Interface swaps in a minibinder against a Nocardia chagasin-domain protein

The target is the proteinase inhibitor I42 chagasin domain-containing protein from Nocardia terpenica.

Target sequence: MRIPLLIVALGLTLAACGTNHSGAADPTSAAAPPPTTAAAPPVNVGADGNGKDVTLAVGQNLVVTLAANHTTGYSWQTQDLDQKIVKQDGDPEYHPAVTTSNPPIGSGGTSVWHFTGASPGTTTLVLNYARSWEQNTAPAEHFTTTIHVR

Starting binder sequence: DEEEEEEEKIKEFEKRLNILLSKHPKEYILMYGFLNYLTEKYGENKELLKKIIERGMEILKERIEKTEDEEVKESLKITLENFAELYEEVENQ

A model of the two together, with the target as the first chain:
Amino acid sequence: MRIPLLIVALGLTLAACGTNHSGAADPTSAAAPPPTTAAAPPVNVGADGNGKDVTLAVGQNLVVTLAANHTTGYSWQTQDLDQKIVKQDGDPEYHPAVTTSNPPIGSGGTSVWHFTGASPGTTTLVLNYARSWEQNTAPAEHFTTTIHVR
Amino acid sequence: DEEEEEEEKIKEFEKRLNILLSKHPKEYILMYGFLNYLTEKYGENKELLKKIIERGMEILKERIEKTEDEEVKESLKITLENFAELYEEVENQ
């Protein structure tokens, strides 16, 4: 009997029963607003979000997914994000369309970026599509979104 | 004179490789674009291209020895293998 990938997610929910696992998790403060443990679902943005506004709650995740082809040497790169307002969560992921270790030149993929609303405010996320070794060269593509954290 | 020009090109390559490795330490697929760039830029001078590839392999080996992050190390090893493959291709032309 073959079990689909959704069962892996079920295993995660069982591991999440760490209801009192870290006694030091808390807290700072019980006077805070209602519990943030039921955080809003992630906001997902693709290329059609370019030039638009996004609103996040503090603690809410933003996932930006853009087409990319790393076999050409081009990649999306952030331009001076204000980490106090919107935090970038780790390095971006790259998912090639062809899943071999050496994808053919010209094969495409997606670049996936994870962010978290860190504190109230407004900042602009700018992603530039460029070859990082070609300094002072205009990016081939841009992605910009205005992020409001509340 | 010719060797001075060669040294300048090798230093430029070192700078660009180090930028790429520092900004994208886990992204060996990006190195395909960089290797193609090297072939396009230096391919008319087979001996210079071989020296550039050799210097790149030296830099990669040094970074492999110094890095503690296993994902970064694996990416560097794959990149080193790709540099070695390019060296053999150029040598057999």

All structures and outcomes here are computed rather than measured, and real binding may differ.

1. The Ile29→Tyr/Leu30→Ile mutant is predicted to bind more strongly than the starting design. On binder helix 2, Tyr29 covers the same target residues as isoleucine (His70, Thr71, Tyr94, Pro103), while Ile30 keeps target His70 and Gly73 but leaves Ser75. New contacts from binder Leu20 and Lys23 to target Ser132 may contribute. This becomes the current lead.

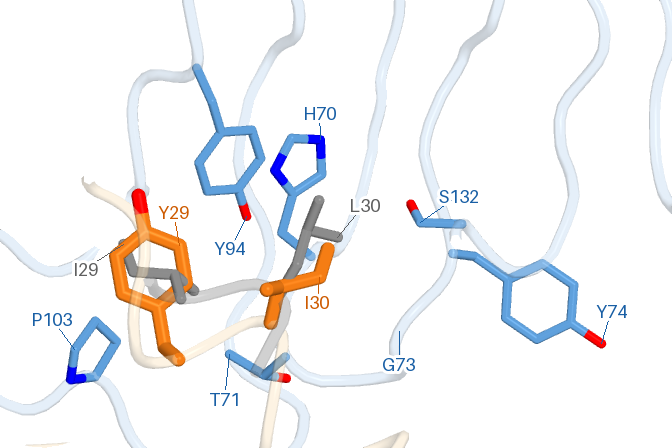
Ile29→Tyr/Leu30→Ile near target His70, Thr71 and Tyr94, with old side chains gray, new ones orange and target residues blue. Each close-up shows one of several predicted models, with close polar atoms joined by dashes; only those that persist from model to model count as bonds in the text.

2. Next to the current lead, Leu20→Ile/Thr39→Val/Glu85→Phe is predicted to bind far worse. The binder shifts, with Ile20 on helix 1 keeping target Trp133 but losing Ser132, and binder Tyr29 leaving target Thr71. Val39 newly touches target Ile3, while position 85 on helix 4 still has no lasting contact.

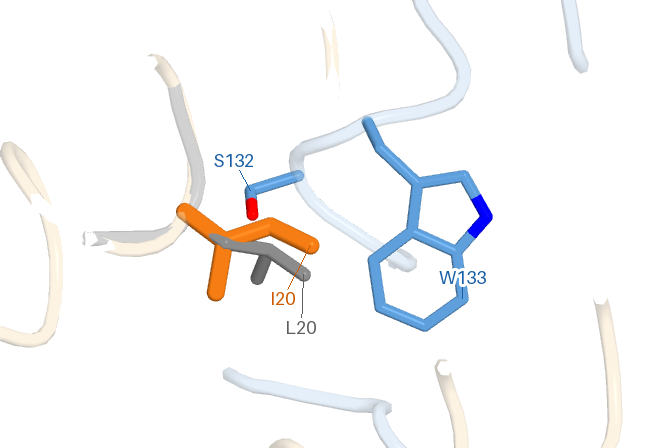
Leu20→Ile near target Ser132 and Trp133, with the old binder laid onto the new pose.

3. Introducing Gly33→Ser/Phe34→Leu is expected to lower binding sharply. In the lead, Gly33 makes a backbone hydrogen bond with target Thr71, and Phe34 rests against target Trp133. The mutant cannot be placed reliably, so lost aromatic packing is only a possible cause.

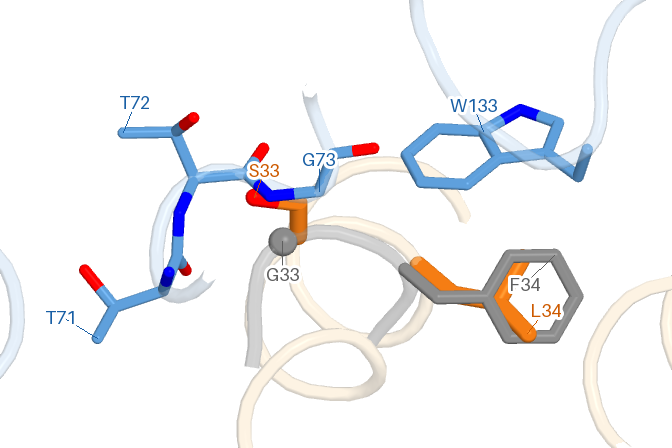
Gly33→Ser/Phe34→Leu laid onto the earlier pose, near target Thr71 and Trp133.

4. There is reason to expect that Tyr29→Val/Tyr37→Leu makes binding much weaker. Helix 2 gives up two rings, one against the target patch around His70 and Tyr94, the other against target Trp133. Smaller aliphatic side chains may cover these surfaces poorly, though no dependable complex emerges to check.

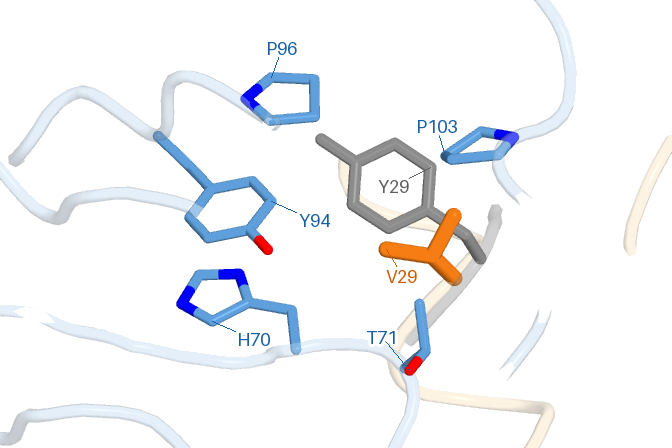
Tyr29→Val near target His70, Thr71, Tyr94 and Pro103.

5. Relative to the current lead, Leu20→His/Ile30→Leu makes a far poorer predicted binder. Its placement is uncertain. Since the starting design accommodates Leu30, suspicion falls more on the polar histidine, which replaces a leucine lying against target Ser132 and Trp133.

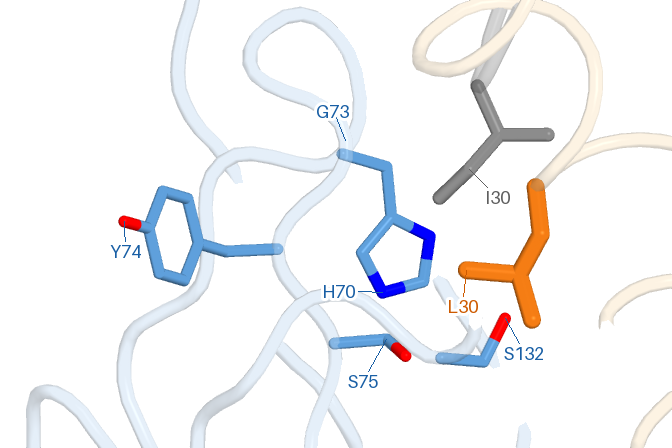
Ile30→Leu near target His70, Gly73 and Ser75.

6. For Glu27→Lys/Tyr29→Ile, modelled binding is far weaker than the current lead's. Lysine reverses the charge of a binder loop residue that hydrogen-bonds to target His70, and position 29 loses its ring. Removing that hydrogen-bond acceptor plausibly hurts, but the geometry is unresolved.

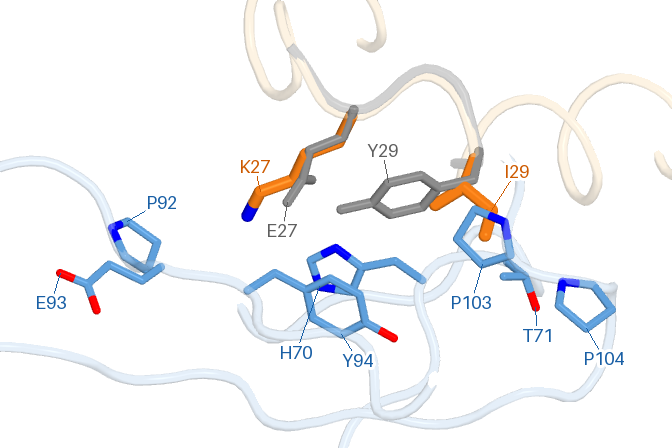
Glu27→Lys/Tyr29→Ile laid onto the earlier pose, near target His70 and Tyr94.

7. The Arg16→Trp/Gly33→Ser mutant is predicted to bind about as well as the current lead. On helix 1, Trp16 keeps target Trp133 and adds Ser132 and Gln135. Ser33 trades the bond to target Thr71 for bonds to Arg131 and the Thr72 backbone, and touches Trp133. The binder shifts, and its Leu20, Lys23 and His24 lose interactions with target Ser132, perhaps cancelling the gains. Neither swap is kept.

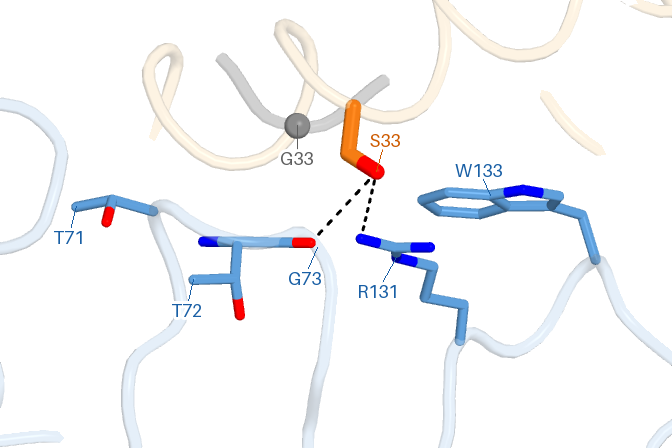
Gly33→Ser near target Thr71, Thr72, Arg131 and Trp133.

8. Introducing Arg16→Asn/Leu20→Met/Tyr32→Gln lowers predicted binding. Asn16 and Met20 still touch target Trp133, but position 20 leaves target Ser132. Gln32 preserves tyrosine's hydrogen bond to target Asn102 while losing its packing against Thr71 and Ile105, suggesting that the ring matters more than the bond.

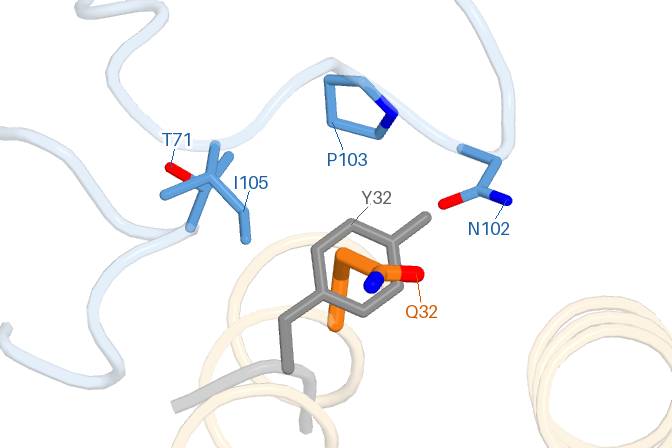
Tyr32→Gln near target Thr71, Asn102 and Ile105.

9. Leu20→Arg/Ile30→Asn can be expected to weaken binding greatly. Charged and polar groups replace the hydrocarbon lying against target Trp133 and His70, respectively. Burying them would probably be costly, although the model finds no convincing arrangement to inspect.

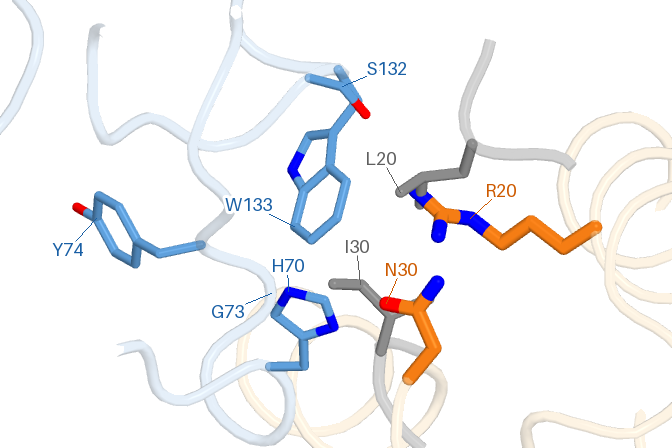
Leu20→Arg/Ile30→Asn near target His70, Gly73, Ser132 and Trp133.

10. Relative to the current lead, Tyr28→His/Phe34→Leu gives a much poorer binder in the model. His28 keeps a hydrogen bond to the target Ser101 backbone but loses tyrosine's packing along Ser101, Asn102 and Pro103. Leu34 still meets target Trp133, now without a ring, and several contacts with target Ser132 disappear.

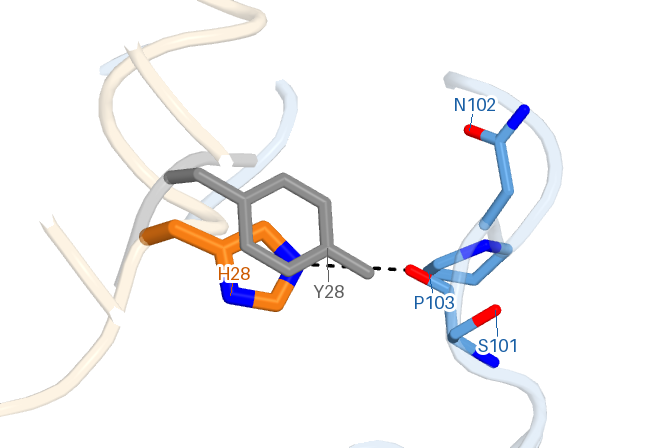
Tyr28→His near target Ser101, Asn102 and Pro103.

11. For Leu20→Ala/His24→Asp/Tyr32→Phe, computed binding is roughly on par with the current lead's. Ala20 still reaches target Trp133, Asp24 loses histidine's hold on target Ser132, and Phe32 keeps only target Thr71. New packing elsewhere, including binder Ile19 against target Ser132, may compensate. The lead is unchanged.

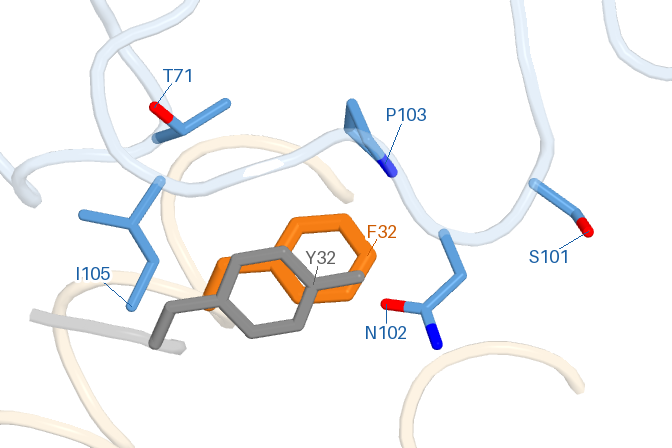
Tyr32→Phe near target Thr71, Asn102 and Ile105.

12. Next to the current lead, Tyr28→Ser/Phe34→Asp is predicted to bind far worse. No trustworthy complex results. Serine is probably too short to follow the target loop from Ser101 to Pro103, and aspartate brings a charge where phenylalanine meets target Trp133.

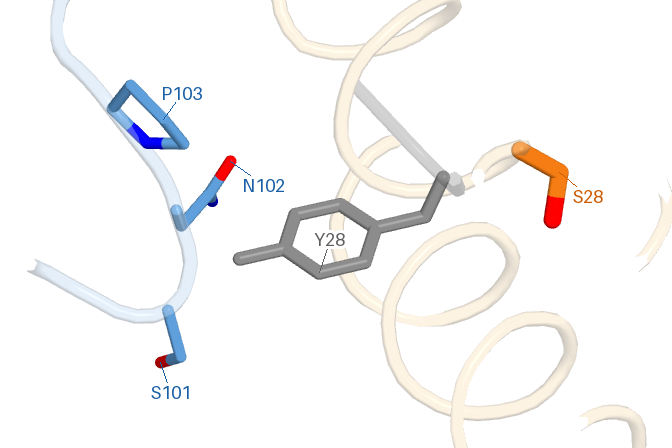
Tyr28→Ser near target Ser101, Asn102 and Pro103.

13. Introducing Glu27→Asp/Phe34→Leu is expected to lower binding. The shorter Asp27 retains the hydrogen bond to target His70 and adds packing there. Leu34 stays against target Trp133, but binder Leu20 and Lys23 lose target Ser132. Every mutant so far with Leu34 falls behind, which suggests that leucine replaces the ring poorly.

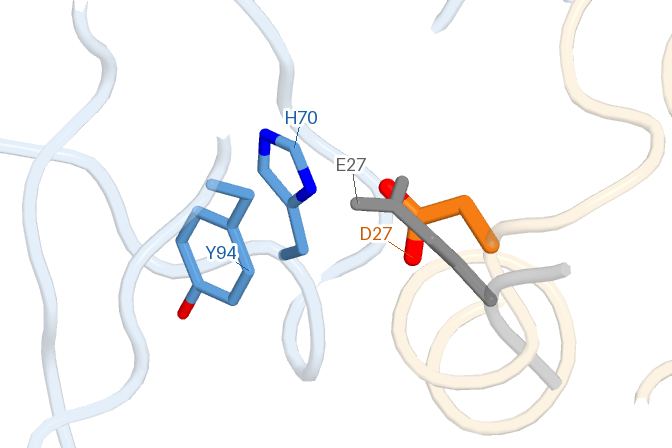
Glu27→Asp near target His70 and Tyr94.

14. There is reason to expect that Leu20→Ile/Glu27→Asp/Tyr29→Leu makes binding stronger. Asp27 again adds packing to its bond with target His70. Leu29 keeps target His70, Thr71 and Tyr94 but releases Pro103, and Ile20 keeps only target Trp133. A snugger fit around target His70 may help, but the contact changes, mostly losses, do not explain the gain. All three swaps enter the current lead.

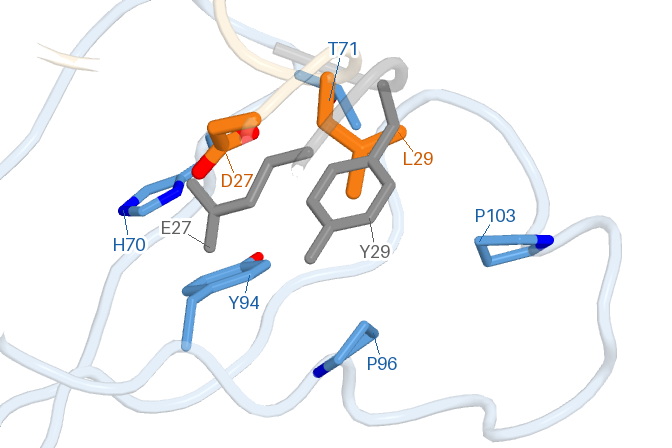
Glu27→Asp/Tyr29→Leu near target His70, Thr71 and Tyr94.

15. Relative to the current lead, Leu29→Glu/Ile30→Leu makes a far poorer predicted binder. As the binder shifts, Glu29 hydrogen-bonds to target Tyr94 but leaves His70, and Leu30 lacks isoleucine's backbone hydrogen bond to target His70. A carboxylate seems ill suited to a patch that accepts leucine and tyrosine.

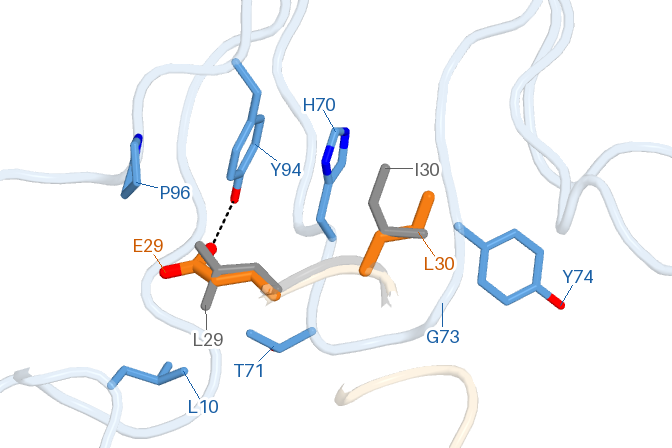
Leu29→Glu/Ile30→Leu near target His70, Thr71 and Tyr94, with the old binder laid onto the new pose.

16. For Ile30→Thr/Phe34→Thr, modelled binding is far weaker than the current lead's. Small, polar threonines offer less hydrophobic surface to target His70, Gly73 and Trp133. Both patches may loosen together, though the mutant's position is too uncertain to tell.

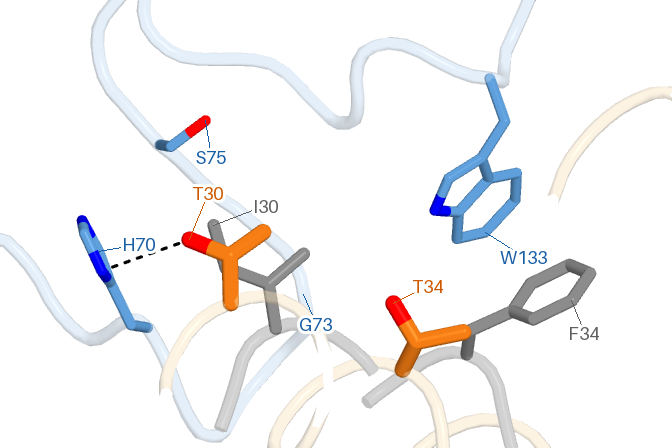
Ile30→Thr/Phe34→Thr near target His70, Gly73 and Trp133.

17. Next to the current lead, Tyr32→Phe/Tyr37→Trp is predicted to bind better. Phe32 settles against target Thr71, which tyrosine only grazes. Trp37 keeps target Trp133, adds packing against Arg131 and hydrogen-bonds to Glu134. The indole's broad face and NH donor plausibly suit this loop, though neither swap is tested alone. Both are carried forward.

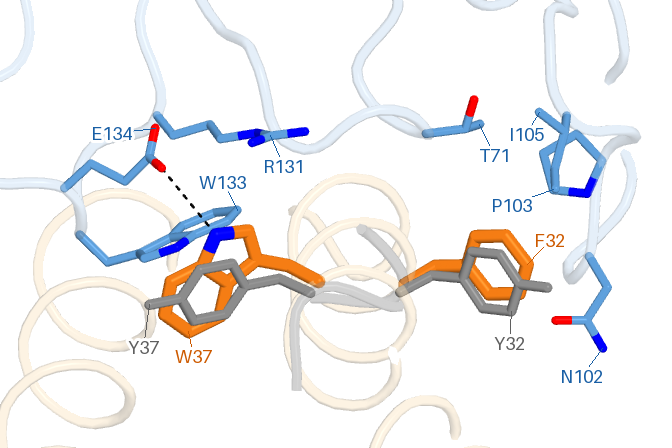
Tyr32→Phe/Tyr37→Trp near target Thr71, Arg131, Trp133 and Glu134.

18. Leu29→Thr/Phe34→Tyr can be expected to make binding much weaker. Thr29 only brushes target His70, Thr71 and Tyr94, perhaps being too small to fill leucine's place, while Tyr34 still meets target Trp133. The binder moves, and its Ile30 loses the backbone bond to target His70.

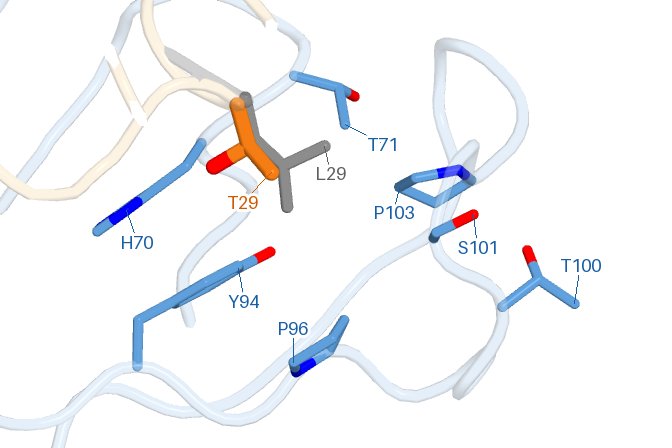
Leu29→Thr near target His70, Thr71 and Tyr94.

The best design is mutant 17, which differs from the start by Leu20→Ile/Glu27→Asp/Ile29→Leu/Leu30→Ile/Tyr32→Phe/Tyr37→Trp. It is predicted to bind far better than the starting design, with a confidently modelled interface.

Final binder sequence: DEEEEEEEKIKEFEKRLNIILSKHPKDYLIMFGFLNWLTEKYGENKELLKKIIERGMEILKERIEKTEDEEVKESLKITLENFAELYEEVENQ

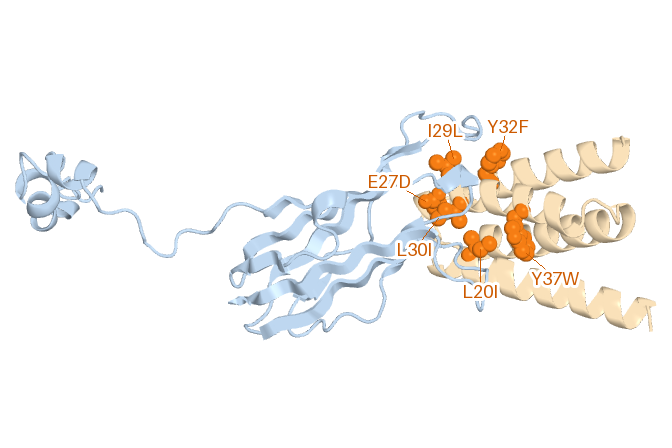
The final complex, with the target pale blue, the binder pale orange and side chains that differ from the start as orange spheres.

The predictions favor a binder that grips two target patches, although the swaps always come in groups, so individual preferences are inferred. Around target His70, Thr71 and Tyr94, they favor a short acid at binder position 27, a sizeable hydrophobe such as leucine at 29, isoleucine at 30 and an aromatic ring at 32. Around target Trp133, they favor an aliphatic residue at binder position 20, phenylalanine at 34 and tryptophan at 37. Binder Arg16, Ile19 and His24 line this second patch, with 16 and 24 apparently more forgiving.

The predictions disfavor polar or charged side chains at binder positions 20 and 30, glutamate or small residues at 29, lysine at 27, and the replacements tried for Tyr28 and Phe34. On this target, well-fitted hydrophobic packing appears to count for more than extra hydrogen bonds.